The starting design is a nanobody modelled against the bacterial lipoprotein-releasing system ATP-binding protein LolD 2.

Target: MTLPLVEARSLSKSFGEGELASQVLKRLSFDINAGERVALVGPSGSGKSTLLAVLGTLLGATSGDLRILGQPMIGLPEAELARFRNRNLGFVFQFHHLLPDFTALENVLFPAAAGKGRETRLMRERARALLVRVGLEDRVDYGARKLSGGQKQRVALARALINRPALVLADEPTGNLDSGPAEQVMNLLGEINAEDGTTFLISTHDAAVAARCTRRMELLDGRLVGQDPAD

Starting nanobody, numbered sequentially rather than by an antibody scheme: QVQLVESGGGSVQAGGSLRLSCAASGVTFSSAIMGWFRQAPGKQREFVAAILPNSYITYYADSVKGRFTITRDNAKNTMYLQMDSLKPEDTAVYYCNAILELPGGEYESYWGQGTQVTVSS

Structure prediction before any mutation:
Amino acid sequence: MTLPLVEARSLSKSFGEGELASQVLKRLSFDINAGERVALVGPSGSGKSTLLAVLGTLLGATSGDLRILGQPMIGLPEAELARFRNRNLGFVFQFHHLLPDFTALENVLFPAAAGKGRETRLMRERARALLVRVGLEDRVDYGARKLSGGQKQRVALARALINRPALVLADEPTGNLDSGPAEQVMNLLGEINAEDGTTFLISTHDAAVAARCTRRMELLDGRLVGQDPAD
Amino acid sequence: QVQLVESGGGSVQAGGSLRLSCAASGVTFSSAIMGWFRQAPGKQREFVAAILPNSYITYYADSVKGRFTITRDNAKNTMYLQMDSLKPEDTAVYYCNAILELPGGEYESYWGQGTQVTVSS
Repeated sequence: MTLPLVEARSLSKSFGEGELASQVLKRLSFDINAGERVALVGPSGSGKSTLLAVLGTLLGATSGDLRILGQPMIGLPEAELARFRNRNLGFVFQFHHLLPDFTALENVLFPAAAGKGRETRLMRERARALLVRVGLEDRVDYGARKLSGGQKQRVALARALINRPALVLADEPTGNLDSGPAEQVMNLLGEINAEDGTTFLISTHDAAVAARCTRRMELLDGRLVGQDPAD
Repeated sequence: QVQLVESGGGSVQAGGSLRLSCAASGVTFSSAIMGWFRQAPGKQREFVAAILPNSYITYYADSVKGRFTITRDNAKNTMYLQMDSLKPEDTAVYYCNAILELPGGEYESYWGQGTQVTVSS
């Protein structure tokens, strides 16, 4: 019996203080196993982005328990969270957040955990291989401004993978793309999951995107109102 | 109107520290990629550090890794650069940069007026 990659128990998140506090996540309990593609579905304002940020260690939970790779996350010092995040988690956002004055290759390399001088060549080779893998072999040295929106998002996917994360958190990863480029990004996520076993948690309000995942978790007004069993 | 106002520059001896601030107004700060660039006399403006919007993910130029730390406080619309172990080659005017991603993947970029940092040996 293997431990879940993500284990959340009564996980809650509130913003503000006192009478102005707003509870966005309301006692969420769930597991995510290694190798899954999980769709986090629900309408705008349901708390999907907040949940991804909490699981991504970008926001602290207000209460509850969270374990990722067996490690408790709540109460860790920020320096330890930052190291854990850099080594184990990848992020794909609706907006690509590429730095416009840098090449595709340079953008993929920015999160590289081992920015040591002598190992820099190996990370550059990996970044190039990831760009080939996302179909951008002819664009490795292109400035980010020259890439299409779909190409920029594929660079962002390569960037998310540079440190070989156990879990990739994708927040509406195709929400700013037309249907053709969106299909290409989702095909790549599926290929990476199948070939590498990388776990994906993908937030979306799009039924076609959710259908590409192996199971769903449904969020409404900060509560899980339905979920397929983890397996 | 977007305004970016840097502060915290000054003169220090090598090995010293400074903390720069960039106060932003007229921009959706929480959606912006925030960054620091610098320009030494007679040289091209160069990248120092960037911090992504909602993720607090940070990037650094190799020349400053381990010595500089970029942070942001979205509640105060302010970005910071902690500069430790300063070297004479860090002497430059430091510029705050805000980058907004528009629909369709285009960018808008805004710059502050700069703050002088001088590191003497």

The binder sits over a target loop running from F93 to F102. Its CDR1 and CDR2 meet target H97 and L99, CDR2 and the framework cover nearby phenylalanines, and CDR3 reaches H96, P100, R145 and K152. Every structure and effect here comes from prediction, not measurement. Each variant is built on the baseline, the best design so far.

## Variant 1

I33F: keep or toss?

Result: Toss; predicted binding is far worse. In CDR1, I33 rests against target H97 and L99. With phenylalanine, the model finds no reliable placement for the binder, suggesting that the ring fits this spot poorly.

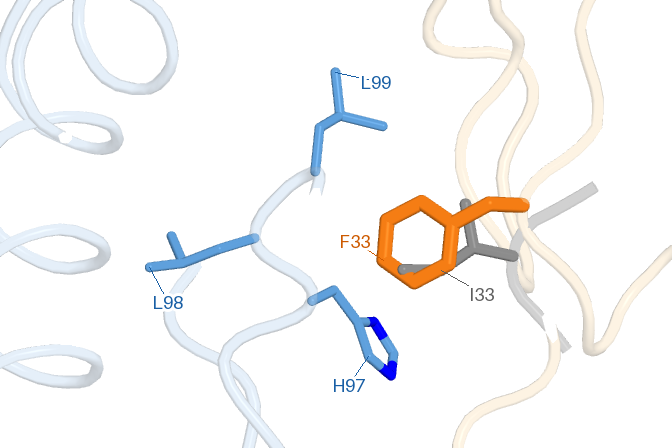
I33F beside target H97, L98 and L99, with the old side chain gray, the new one orange and target residues blue. The close-ups each come from a single predicted structure, whose polar contacts are dashed; the description keeps to bonds found in a majority of the models.

## Variant 2

Following Y56A+Y59I+Y107F, how does the binder compare with the baseline?

Result: It is predicted to bind far worse. In CDR2, A56 gains contact with target L58, F91 and F93, while I59 trades target P111 for L99. In CDR3, F107 lacks tyrosine's hydroxyl and loses both the hydrogen bond to target L98's backbone and contact with R145. The binder shifts, taking its framework F47 off target L99 and F110. No single swap can be blamed.

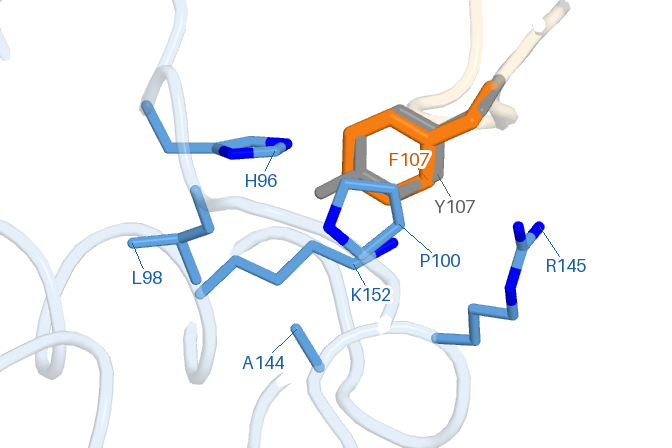
Y107F near target H96, L98, P100 and R145.

## Variant 3

Hypothetically, would I33W+S55L+E101M weaken this binder's hold on the target or strengthen it?

Result: Weaken it greatly, by prediction, leaving no dependable pose. Methionine cannot reproduce binder E101's hydrogen bonds to target H96 and H97, and leucine adds bulk beside target F93. Given I33F, the still larger tryptophan might be trouble enough.

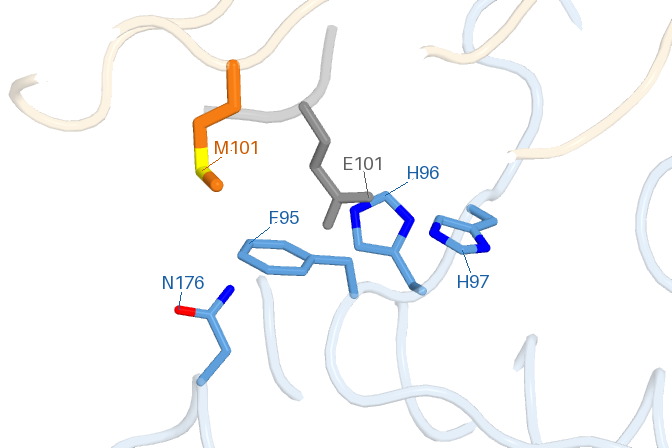
E101M, laid onto the earlier pose, near target F95, H96 and H97.

## Variant 4

Can we order S55F+Y59V+E101W without worrying about losing binding?

Result: Yes, predicted binding holds about steady, though the baseline stays. The binder shifts: F55 leaves target F93, and V59 trades target P111 for L99. W101 gives up glutamate's hydrogen bonds but lies against target H96, L98, P100 and K152 and bonds to L98's backbone. That broad contact may offset the losses.

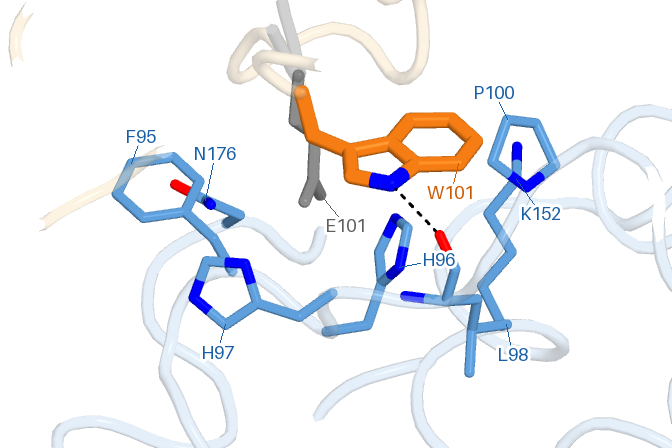
E101W among target H96, L98, P100 and K152.

## Variant 5

How does binding shift, if at all, with S55T+Y107D+S109T?

Result: It shifts upward in the model, and this becomes the baseline. T55, one methyl larger than serine, keeps target F93 and adds L58. D107 surrenders tyrosine's packing and hydrogen bond, but brings a negative charge within marginal reach of target R145 and K152. T109 hydrogen-bonds to R145, where serine had no steady partner. The credit belongs to the three together.

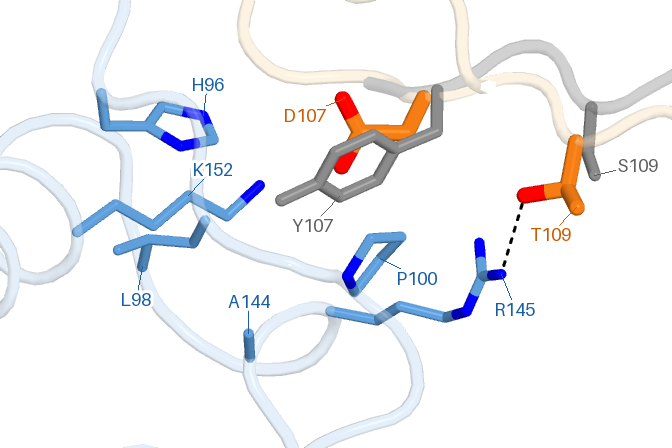
Y107D and S109T near target P100, R145 and K152.

## Variant 6

What should we expect from D107N?

Result: Predicted binding is comparable to the baseline, which stays. The neutral asparagine sits against target P100, and binder T109 loses its hydrogen bond to target R145. Neither that bond nor the charge at 107 seems indispensable here.

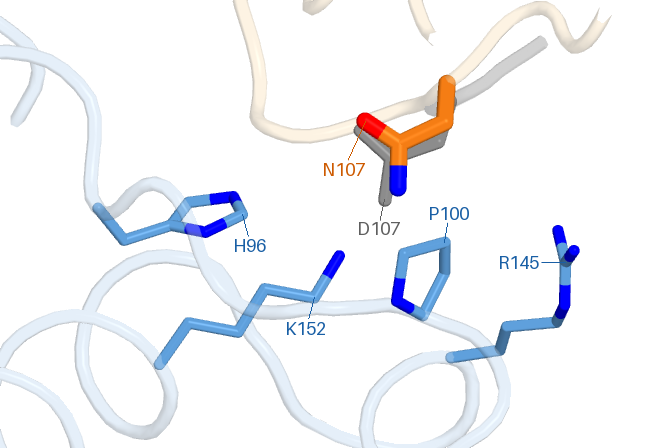
D107N near target P100, R145 and K152.

## Variant 7

E106G: keep or toss?

Result: Keep; predicted binding improves, giving a new baseline. Neither residue at this CDR3 position touches the target steadily, so contacts do not explain the gain. Glycine may let the loop bend more comfortably.

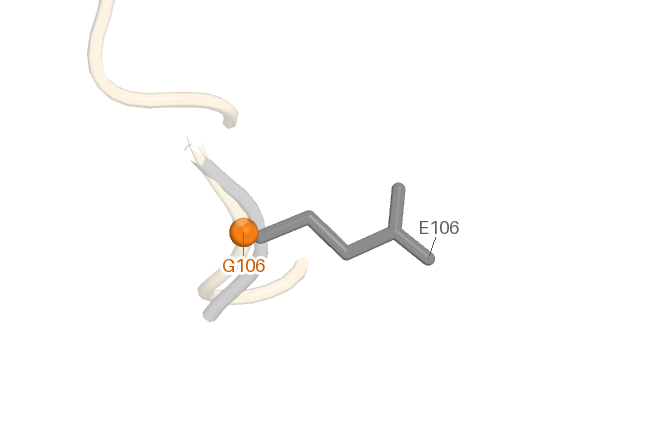
E106G, with no target residue close enough to draw.

## Variant 8

Following I33D, how does the binder compare with the baseline?

Result: It is predicted to bind far worse and has no trustworthy pose. Aspartate puts a charge where isoleucine covered target H97 and L99. With the aromatic swaps also faring badly, the position appears to need both modest size and nonpolar character.

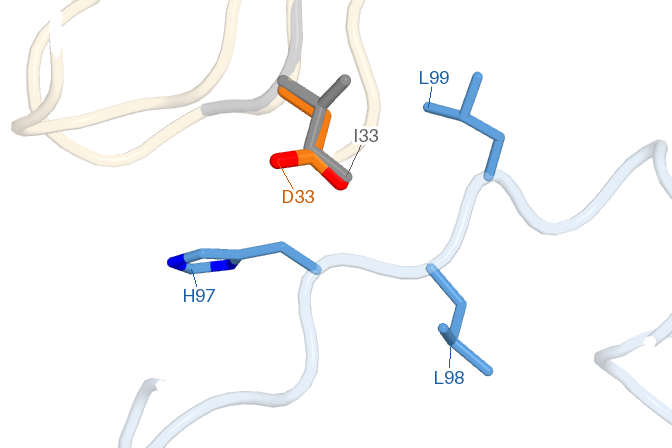
I33D, laid onto the earlier pose, beside target H97, L98 and L99.

## Variant 9

Would Y56P+E101L+D107Y help binding or hurt it?

Result: Hurt it badly, the model says, and no reliable complex emerges. Leucine cannot make binder E101's hydrogen bonds to target H97, and tyrosine cannot keep the salt bridge that D107 forms with target R145 in the current baseline. Proline replaces a ring resting on target L58. Any of the three could contribute.

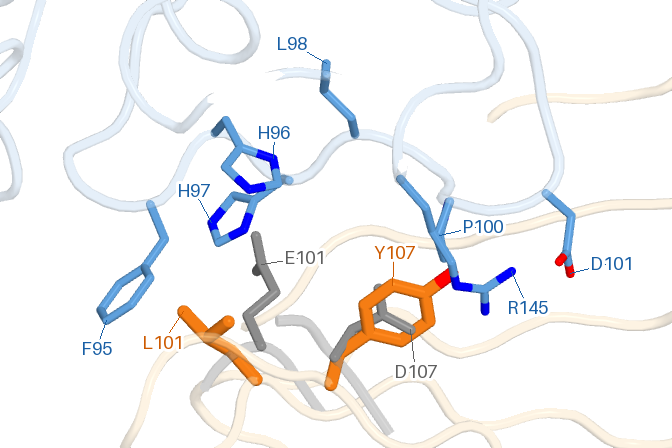
E101L and D107Y, laid onto the earlier pose, near target H96, H97, P100 and R145.

## Variant 10

Can we order Y56P alone without risking binding?

Result: Yes, predicted binding improves, and the swap joins the baseline. Proline touches target L58 just as tyrosine did, so the benefit may come from stiffening CDR2. The previous loss now points toward E101L, D107Y or the combination.

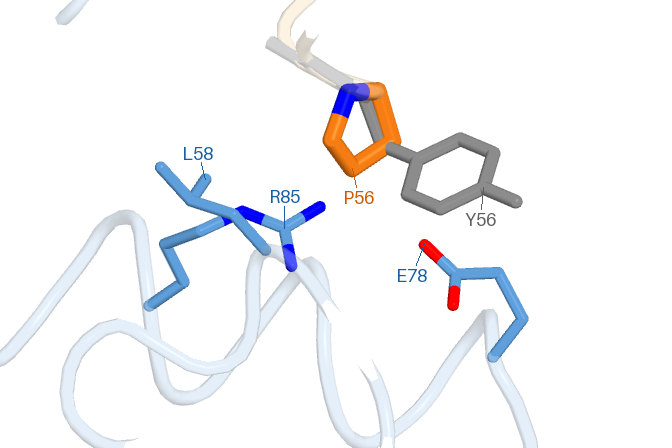
Y56P near target L58, E78 and R85.

## Variant 11

Which way, if any, does binding move with P56G+D107Y+T109D?

Result: Sharply downward in the prediction, leaving the binder without a settled pose. Glycine removes the proline ring from target L58, and the other swaps replace both binder partners of target R145. Aspartate at 109 could in principle pair with arginine, but it does not rescue this set.

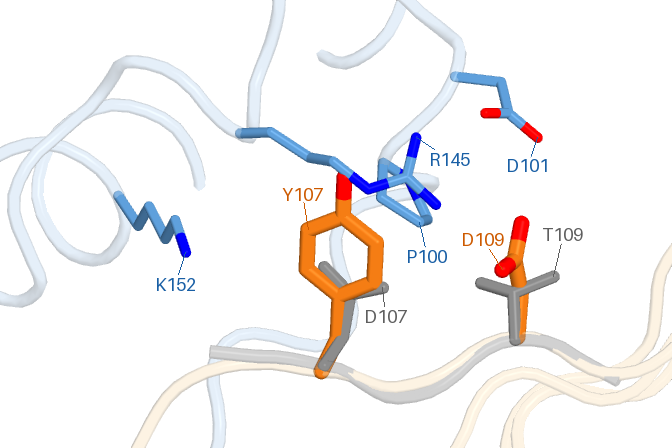
D107Y and T109D, laid onto the earlier pose, near target P100 and R145.

## Variant 12

What is the expected outcome of I99V?

Result: Binding is expected to be comparable, so the baseline stands. Valine, one carbon smaller, keeps this CDR3 position against target P100, though binder K65 loses touch with target A114. Either branched side chain seems adequate.

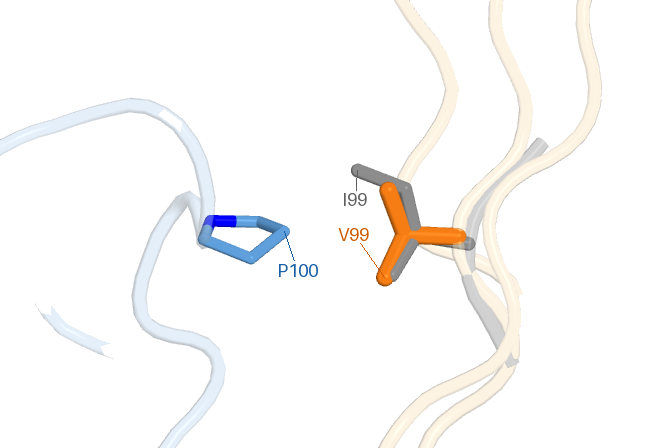
I99V beside target P100.

## Variant 13

Y59A+G105F+G106Y: keep or toss?

Result: Toss; predicted binding falls steeply, with no credible placement. Alanine removes the ring covering target F110 and P111. Two aromatics also replace the CDR3 glycines beside target K152, to which G105's backbone was hydrogen-bonded. Lost packing and a crowded loop are both plausible causes.

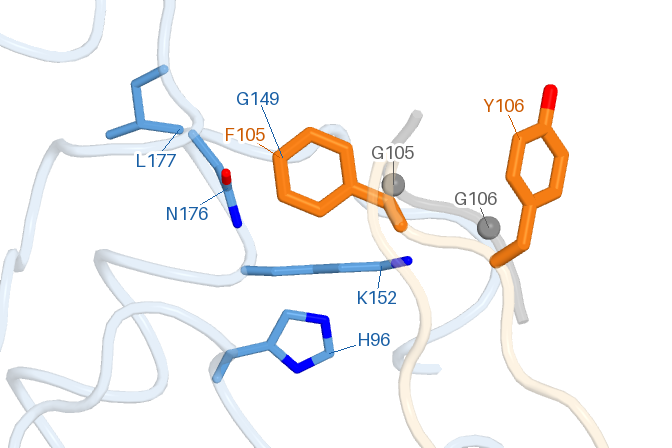
G105F and G106Y near target H96, K152 and N176.

## Variant 14

Following L52P, how does binding compare with the baseline?

Result: It is predicted to be far weaker. Proline still touches target H97, but the binder's I33, T55 and K65 lose target L99, L58 and A114, respectively. Its constrained backbone may distort CDR2, at a cost that spreads beyond the swapped residue.

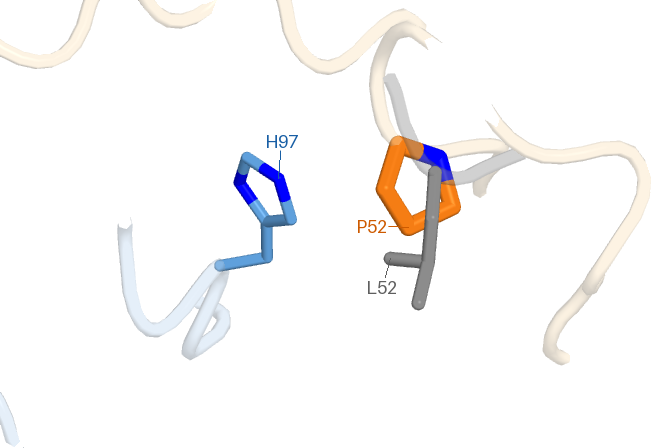
L52P beside target H97.

## Variant 15

Would E101I tighten or loosen the binder's grip on the target?

Result: Loosen it greatly in the model, which cannot place the binder reliably. Binder E101 lies against target F95 and H97 and hydrogen-bonds to H96, H97 and H97's backbone. Isoleucine offers only nonpolar contact. This fits the methionine and leucine variants, and the tryptophan tolerated earlier had a hydrogen bond of its own.

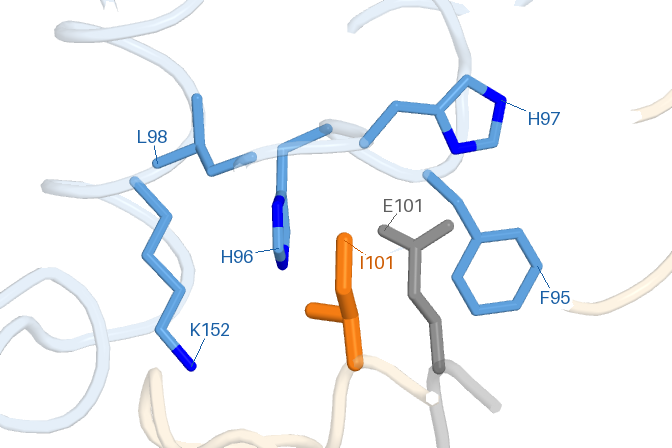
E101I, laid onto the earlier pose, near target F95, H96 and H97.

## Variant 16

Can we order G105R and count on keeping binding?

Result: No, predicted binding drops a long way. Arginine finds no steady partner, and the backbone hydrogen bond to target K152 disappears. Binder D107 also loses its salt bridge to target R145, while binder P103 gains contact with target F95. A large side chain here probably reshapes CDR3, and a positive one may be repelled by K152.

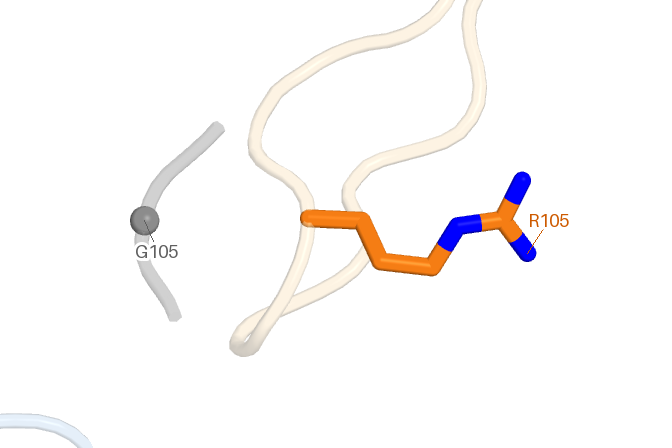
G105R, with the old binder laid onto the new pose and no target residue close enough to draw.

## Variant 17

Does binding shift with L52H?

Result: It shifts far downward in the prediction, and no convincing pose remains. A flat, polar ring replaces the leucine against target H97. Together with L52P, this suggests that the spot needs leucine's shape as well as its nonpolar surface.

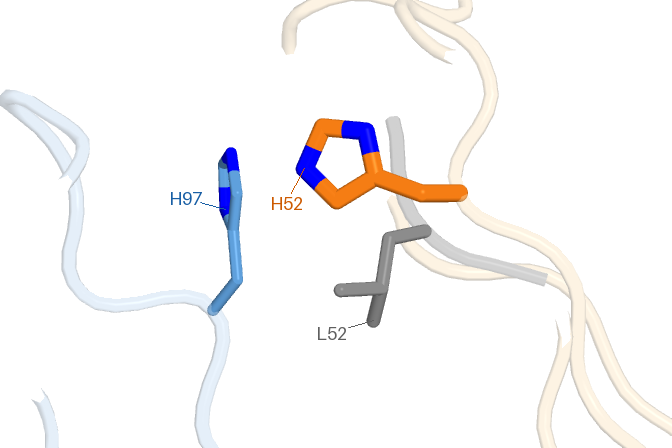
L52H, laid onto the earlier pose, beside target H97.

## What the target wants

The best design is variant 10, carrying S55T+Y56P+E106G+Y107D+S109T. Its modelled interface is confident, and it is predicted to bind far better than the starting design.

Final sequence: QVQLVESGGGSVQAGGSLRLSCAASGVTFSSAIMGWFRQAPGKQREFVAAILPNTPITYYADSVKGRFTITRDNAKNTMYLQMDSLKPEDTAVYYCNAILELPGGGDETYWGQGTQVTVSS

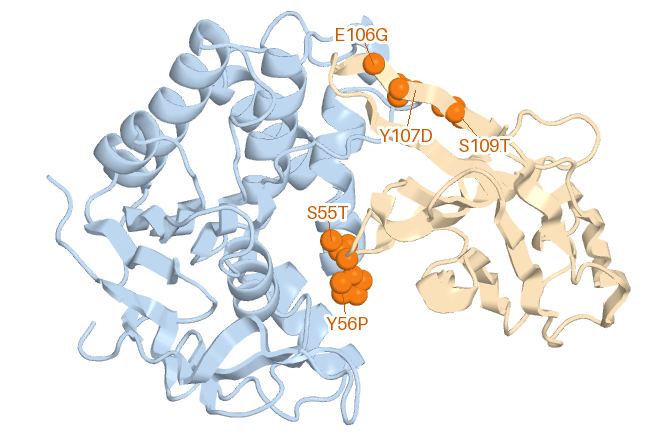
The final complex, with the target pale blue, the binder pale orange and side chains that differ from the start as orange spheres.

The predictions favor aliphatic side chains around target H97: binder I33, which also covers L99, and L52. Binder F47 and Y59 cover target F110, while T55, P56 and I57 form a compact patch against target L58, with T55 and I57 also reaching F93.

In CDR3, they favor a hydrogen-bonding side chain at 101, with glutamate engaging target H96 and H97, and glycines at 105 and 106. Isoleucine or valine at 99 suits target P100. Binder D107 and T109 pair with target R145, although asparagine at 107 did about as well when tried.

The swaps to avoid, by these predictions, are aromatics or aspartate at binder position 33, proline or histidine at 52, purely aliphatic side chains at 101, and bulk at 105.